Side-chain changes in a nanobody designed against SepF

The target is cell division protein SepF from unclassified Candidatus Altiarchaeales: MGVLDIFSGGKPGREEEIDINEFLEGISHVDEDTAKAWVEVMKLERAEDVDSITSKLEANNIVVIDISPMLKNKEGIKKSVMELKKVCLEIDGDIGRVSSHQIIAVPEGMRVRKS

The starting binder is a nanobody, numbered sequentially along its chain: EVQLQASGGGFVQPGGSLRLSCAASGYTLSRDDIGWFRQAPGKEREFVSAISRYSPSDTYYADSVKGRFTISRDNSKNTVYLQMNSLRAEDTATYYCAPLLDGFDPPDEDNYLYWGQGTQVTVSS

This is the structural model for those sequences.
């Protein structure tokens, strides 16, 4: 008997479906003063955003980057990703693709791994 | 900025073999997916093969070269190789290697991070 059986209460309809947003809100209230580092979620909307992303990486944070705002600017994406890759190599971090529209950059000592 | 050097091309008879090399100085190839592409005169560049940085067994091949070409990586030499066997006239092209951001999907020309200089392969009787 699982936790979901207890909270579900036998109501029809949504018993096996979890509202991901509601679930995440219930577990994501982390006090900023207790965090040792952050996973930053950012968008790449223009070339200048590389500077902001770089600052987060240099502060030892992970950055998940949504590139969907620039999908029609393939050359801009290539330039920005190459710039971020140079930063990641210089700090001994890493960069990799998470999905079709998301990349992840990690700070010193971390690597992106796909299984 | 980053320069990759493809080498090892030449003239070979049909059925012959060649081994191409992709090397860089000042750049660690083992931290990238690496792809081979080729372009014959008057044709678009086409994908040939790629190898994942995550596992040496994660390799990809265009249908036209499967079973004849083998991509491999030697991290101690900072080099990626393309072993080309059973060569055919249709394999005649300039071959390029390039680092790729996304080496799990078959890469196309829009996935190139850099353009390297190519090496000519000519298969002719």
């Amino acid at each position: 008997m699982g936790v979901l059986d207890i909270f579900s209460g036998g109501k029809p309809g949504r018993e096996e479906e979890i509202d991901i947003n509601e679930f995440l809100e219930g577990i994501s209230h982390v006090d900023e003063d207790t965090a040792k580092a952050w996973v930053e979620v950012m968008k790449l909307e223009r070339a200048e955003d590389v500077d902001s992303i770089t600052s987060k990486l240099e502060a030892n944070n992970i950055v998940v980057i949504d590139i969907s705002p620039m999908l029609k600017n393939k050359e801009g994406i290539k330039k920005s990703v190459m710039e971020l890759k140079k930063v990641c190599l210089e700090i001994d971090g890493d960069i990799g693709r998470v999905s079709s529209h998301q990349i992840i950059a990690v700070p010193e000592g971390m690597r992106v791994r796909k299984s | 900025e980053v320069q990759l050097q493809a080498s090892g091309g030449g003239f070979v008879q049909p059925g012959g073999s060649l081994r191409l090399s992709c090397a860089a100085s000042g750049y660690t190839l083992s931290r990238d997916d690496i792809g081979w592409f080729r372009q014959a005169p008057g044709k678009e560049r086409e994908f040939v093969s790629a190898i994942s940085r995550y596992s040496p067994s994660d390799t990809y091949y265009a249908d036209s070269v499967k079973g004849r070409f083998t991509i491999s990586r030697d991290n101690s030499k900072n080099t990626v190789y393309l072993q080309m066997n059973s060569l055919r006239a249709e394999d005649t092209a300039t071959y390029y290697c390039a680092p790729l951001l996304d080496g799990f999907d078959p890469p196309d020309e829009d996935n190139y991070l850099y353009w390297g200089q190519g090496t000519q392969v000519t298969v002719s009787s």

All structures and outcomes here are computed, not measured: each complex is predicted and then scored at its interface.

Mutant 1. L101Q is inferior by the score to the starting sequence, which remains the working design. L101, in the binder's CDR3 loop, packs against V81 on a target helix. With glutamine there, no reliable binding pose emerges, possibly because a polar amide is a poor partner for the nonpolar valine.

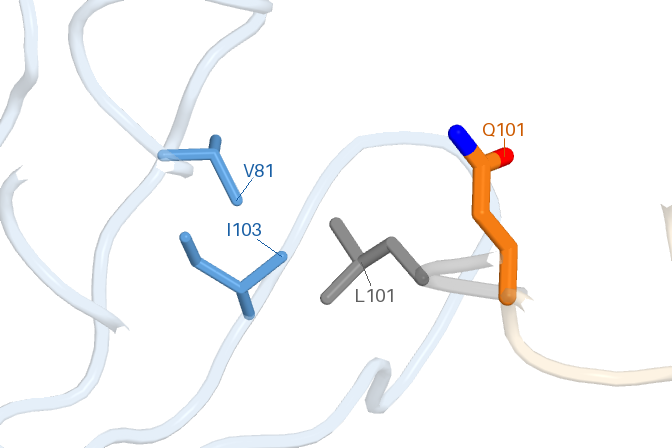
L101Q near target V81 and I103, with the old side chain in gray, the new one in orange and target residues in blue. The close-ups each come from a single predicted structure, whose polar contacts are dashed; the text goes by what most predictions agree on, which may be fewer bonds.

Mutant 2. Y54R scores about level with the working design and is not kept. The CDR2 tyrosine lies against target R113 and K114. Arginine gives up R113 but still touches K114 and hydrogen-bonds to its backbone, so the gain may offset the loss.

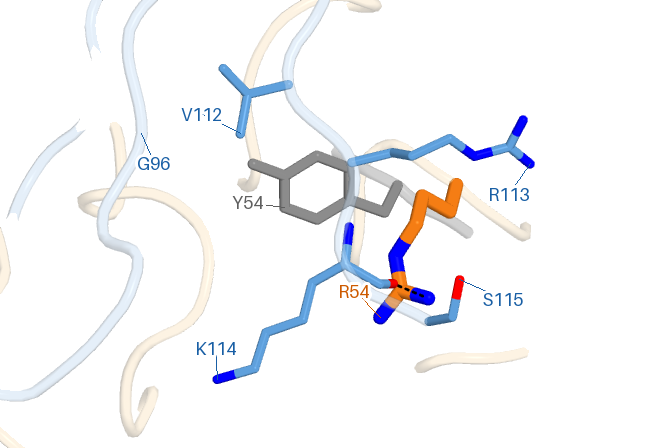
Y54R with target G96, V112, R113, K114 and S115.

Mutant 3. R31N/D58I proves inferior. R31, in CDR1, rests on target L89, forms a salt bridge with D92 and hydrogen-bonds to the G93 backbone, although it also sits near the like-charged R111. D58, in CDR2, has no lasting contact. The mutant cannot be placed with confidence. Losing the arginine is the likelier cause, but the changes are not separated here.

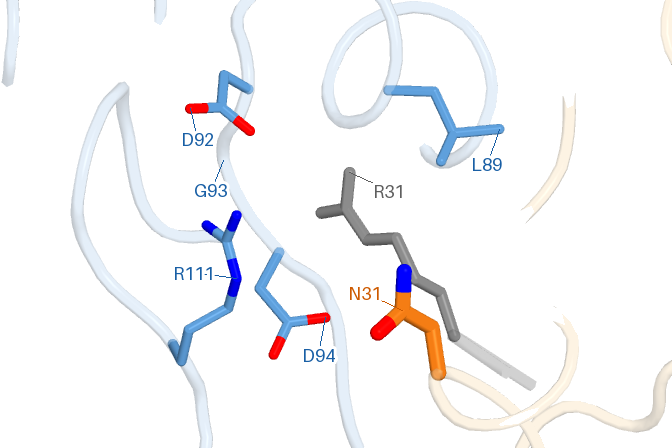
R31N with target L89, D92, G93, D94 and R111.

Mutant 4. For R31N/D32A, the score is inferior to that of the working design. Besides replacing the arginine, this pair removes the carboxylate with which binder D32 pairs with target K85. CDR1 is left without its salt bridges and the pose becomes uncertain, though each change's share is unknown.

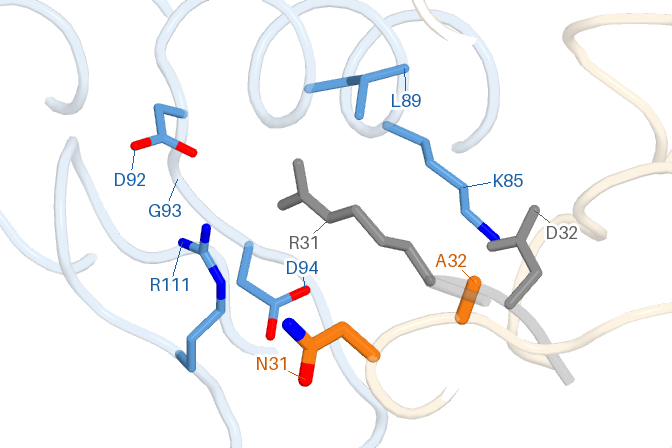
R31N/D32A with target K85, L89, D92, G93, D94 and R111.

Mutant 5. R31G is inferior by the score. Removing this side chain alone is enough to leave the pose unresolved. Its reach and positive charge, which serve target D92 and G93, appear to outweigh any repulsion from target R111.

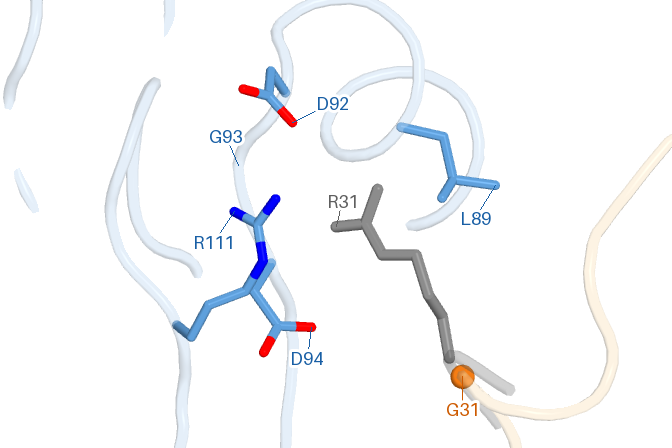
R31G with target L89, D92, G93, D94 and R111.

Mutant 6. L100G is superior by the score and becomes the working design. Neither leucine nor glycine at this CDR3 position holds a steady contact with the target. The gains lie elsewhere: binder D102 adds backbone hydrogen bonding with R97 on a target strand, and binder R31 packs against target R111. Glycine allows backbone angles that leucine does not, which may let the loop settle against the strand.

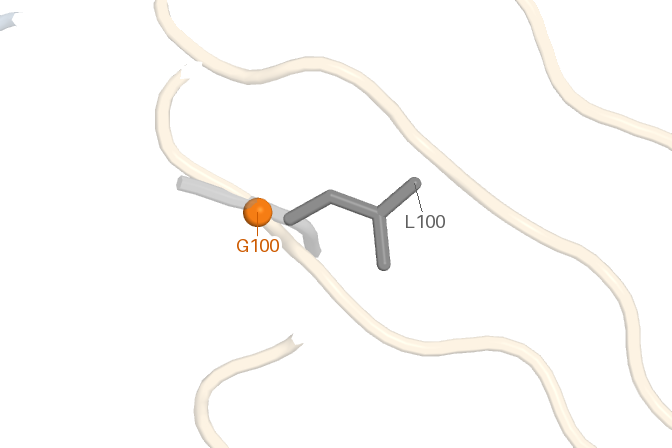
L100G, with no target residue near enough to be drawn.

Mutant 7. L101E gives an inferior score. In the working design, the leucine touches target V81 and I103. Glutamate leaves both for a salt bridge with target R97, while binder D102 loses a backbone hydrogen bond to that arginine and R31 stops packing on target R111. The new charge pair seems a poor exchange for the nonpolar fit.

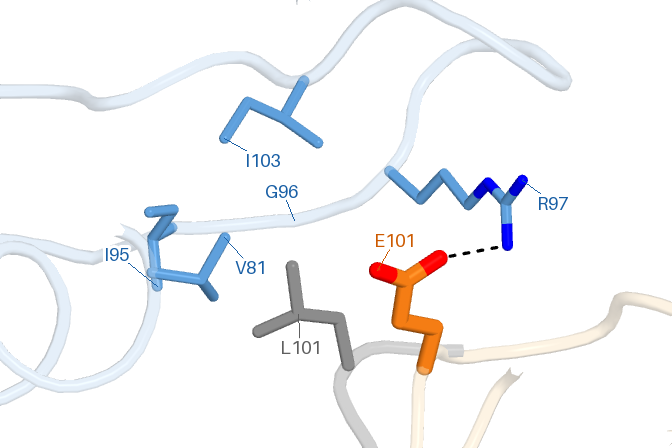
L101E with target V81, I95, G96, R97 and I103.

Mutant 8. D32T/L113Q is far inferior to the working design. Threonine cannot reproduce the salt bridge from binder D32 to target K85, and glutamine puts a polar group where the CDR3 leucine met target V81 and M82. No dependable pose is found, and either change or both could be responsible.

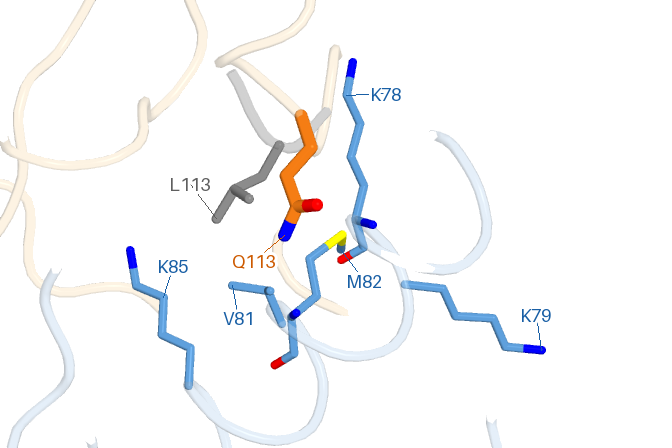
L113Q, laid onto the earlier design's pose, with target K78, K79, V81, M82 and K85.

Mutant 9. D110E scores as inferior. The CDR3 aspartate both packs against target K74 and forms a salt bridge with it, whereas glutamate keeps only the bridge. Binder Y54 gains a hydrogen bond to the target V112 backbone, but the contacts that arrived with L100G disappear. One extra methylene may be enough to unsettle the loop.

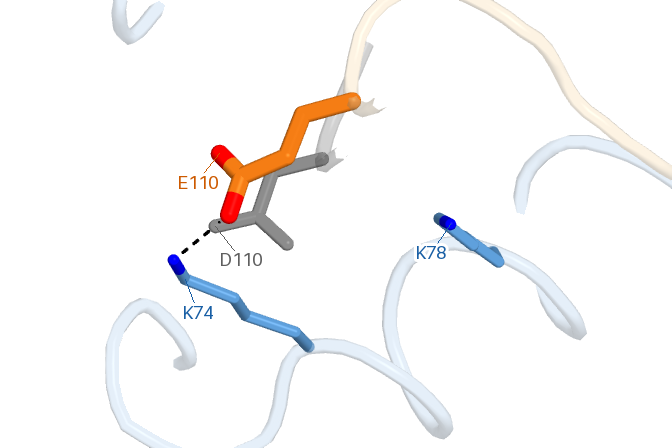
D110E with target K74 and K78.

Mutant 10. With P99L/N111R, the result is inferior by the score. CDR3 position 99 has no steady contact before or after. Binder N111 only grazes target R97, and arginine brings a like charge beside it. Binder D102 loses packing and a backbone hydrogen bond there, and Y112 loses its bond to target K78. Repulsion is a plausible cause, but so is removing a proline that restrains the loop.

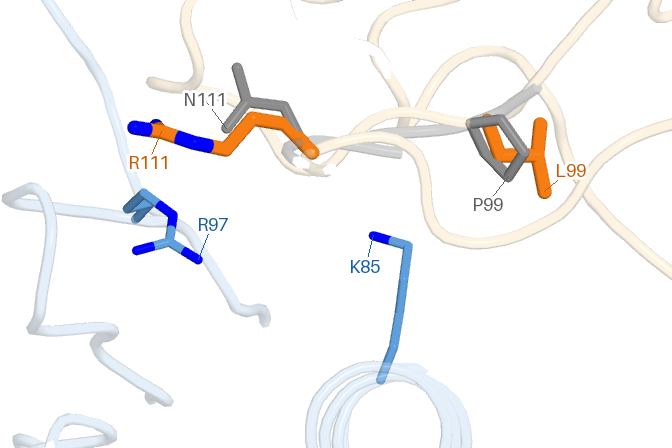
P99L/N111R with target K85 and R97.

Mutant 11. Y112H is far inferior by the score. This CDR3 residue hydrogen-bonds to target K78 through its backbone, yet with histidine the bond is lost and the pose shifts. Binder G100 gains a backbone bond to target K85, but packing against target R97, K74 and V81 is lost at binder D102, D110 and L113, respectively. The tyrosine side chain may therefore act by supporting the loop's shape.

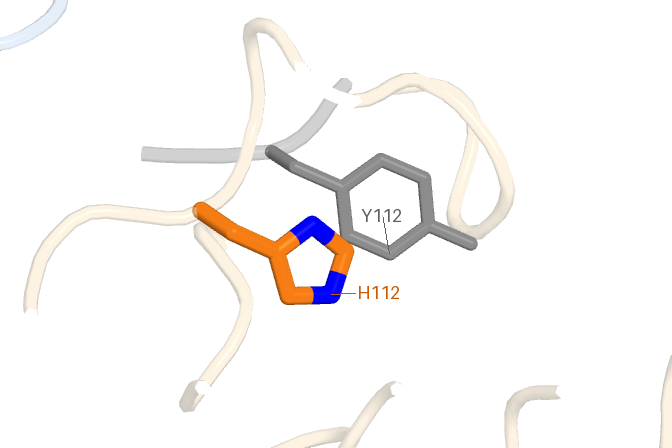
Y112H, with no target residue within drawing distance.

Mutant 12. L101F/N111I comes out inferior. Phenylalanine keeps target V81 but exchanges target I103 for I95 and G96, while the new isoleucine brushes K78 instead of R97. Binder D102 loses a backbone hydrogen bond to R97, and L113 parts from V81. The ring may be too bulky, although the second change prevents a firm conclusion.

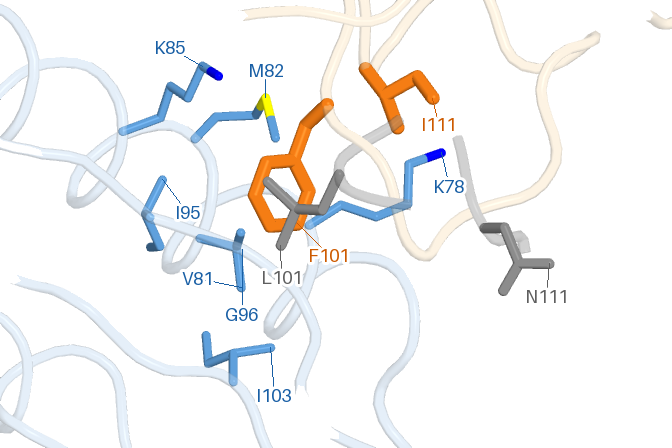
L101F/N111I with target K78, V81, M82, K85, I95, G96 and I103.

Mutant 13. Y27F/Y112L is far inferior to the working design. Y27, in CDR1, lies against target K85 and L89, and Y112 supplies the backbone bond to K78. The mutant has no trustworthy pose. Phenylalanine removes only a hydroxyl, whereas leucine removes the whole aromatic ring. Given mutant 11, position 112 is the stronger suspect.

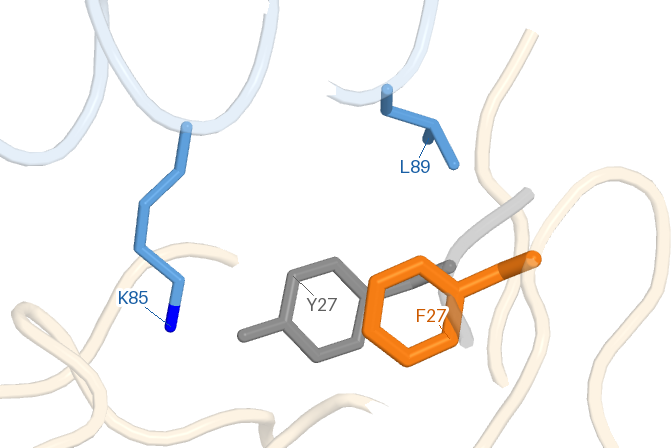
Y27F with target K85 and L89.

Mutant 14. R31A yields an inferior score. Alanine retains none of the arginine's contacts with target D92, G93 and R111. Binder Y54 picks up target V112, but R53 in CDR2 loses its hydrogen bond to the target I95 backbone, and D102 loses contacts with R97. R31 thus seems to help hold the other loops in place.

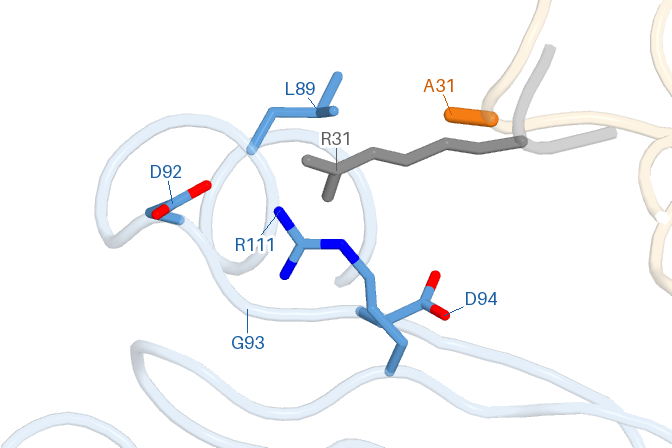
R31A with target L89, D92, G93, D94 and R111.

Mutant 15. Y27P/G103I is superior by the score and is carried forward as the working design. Proline gives up the tyrosine's packing on target K85 and L89. In CDR3, isoleucine replaces a glycine that had no steady contact and packs against target I77 and V81. The pose shifts, bringing binder F104 onto target K74 and I77, and Y54 onto V112. The D110 salt bridge to K74, a D102 backbone bond to R97 and the L113 contact with V81 are lost. Covering the helix's nonpolar face probably pays for these losses, though neither change is tested alone.

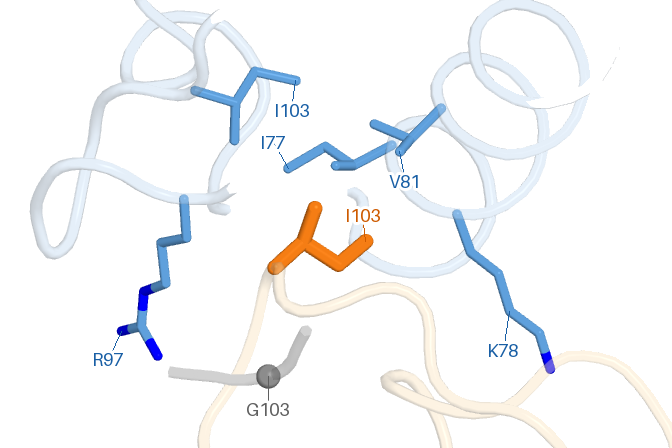
G103I, with the old binder laid onto the new pose, beside target I77, K78, V81, R97 and I103.

Mutant 16. F104W leaves the score essentially unchanged, and phenylalanine stays. Either ring packs against target K74 and I77, with the residue's backbone hydrogen-bonded to R97. Binder I103 adds a backbone bond to R97, but the larger ring brings no clear advantage.

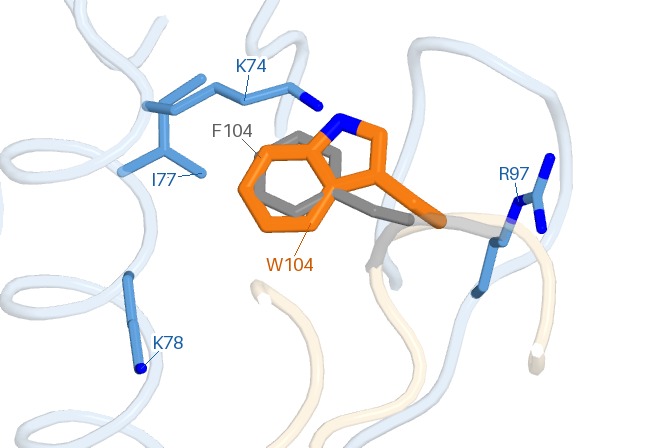
F104W with target K74, I77, K78 and R97.

Mutant 17. L113A earns a superior score and joins the working design. Alanine still touches target M82, as leucine did, while binder L101 loses its contact with V81. These contacts do not explain the gain, though a smaller side chain may fit more easily against the helix in the shifted pose.

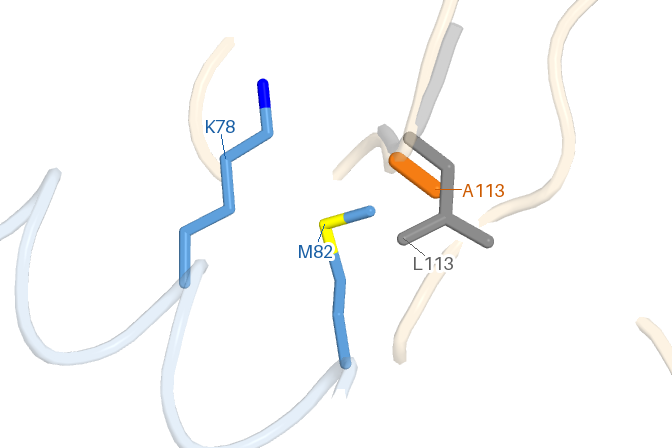
L113A with target K78 and M82.

Mutant 18. A113V is inferior by the score, so alanine is retained. Valine also touches target M82. New contacts link binder D102 to target R97, I103 to K78 and D105 to S100, but F104 loses its backbone hydrogen bond to R97. As with leucine, the extra bulk may keep the loop from its best position.

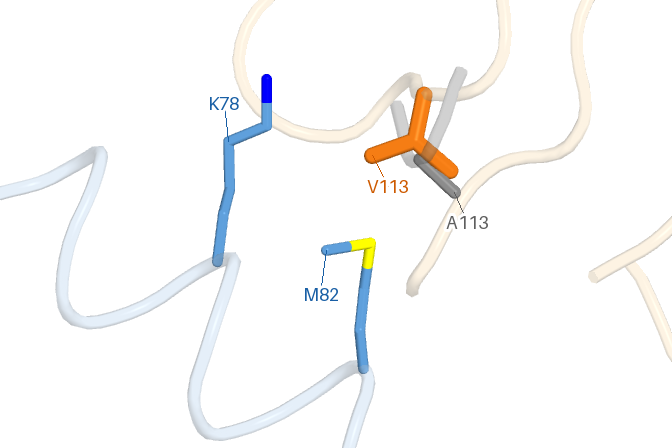
A113V with target K78 and M82.

The best design overall is mutant 17, which carries Y27P/L100G/G103I/L113A. It is far superior by the score to the starting design, and its interface is predicted with confidence.

Its sequence is: EVQLQASGGGFVQPGGSLRLSCAASGPTLSRDDIGWFRQAPGKEREFVSAISRYSPSDTYYADSVKGRFTISRDNSKNTVYLQMNSLRAEDTATYYCAPGLDIFDPPDEDNYAYWGQGTQVTVSS

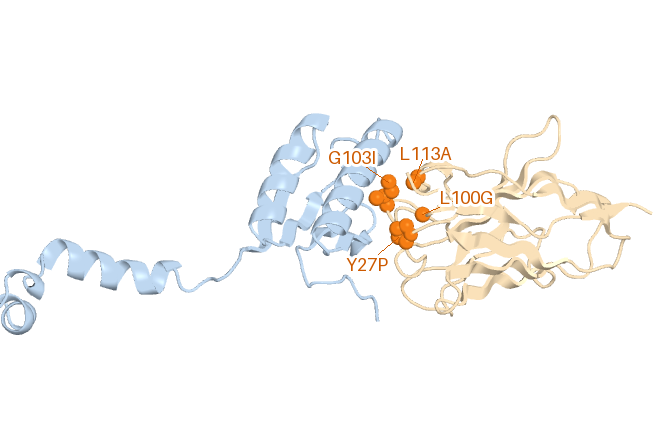
The whole final complex, with the target in pale blue, the binder in pale orange and the side chains that differ from the start as orange spheres.

For this target, the predictions favor nonpolar CDR3 side chains along the helix that runs through K74, I77, V81 and M82. In the final model, binder I103 covers V81, F104 meets K74 and I77, and L101, A113 and Y114 gather around M82. Leucine is preferred at 101, either phenylalanine or tryptophan serves at 104, and small alanine does best at 113. Glycine at 100 and tyrosine at 112 appear to support the loop's fit, which includes hydrogen bonds from binder D102 and F104 to target R97 and from Y112 to K78.

Around this patch, the predictions favor complementary charges. Binder R31 and R53 pair with target D94 and bond to the backbones of G93 and I95, respectively. Binder D32, D102, D105 and D108 pair with target K85, K114, R97 and K74, in that order. Binder Y54 lies along target V112 to K114, and arginine was tolerated in its place. The computed outcomes argue against shortening R31, making position 101 polar, lengthening D110, replacing Y112 or enlarging A113. More tentatively, since they were tested only in pairs, they also discourage removing the acid at 32 and placing a positive charge beside target R97.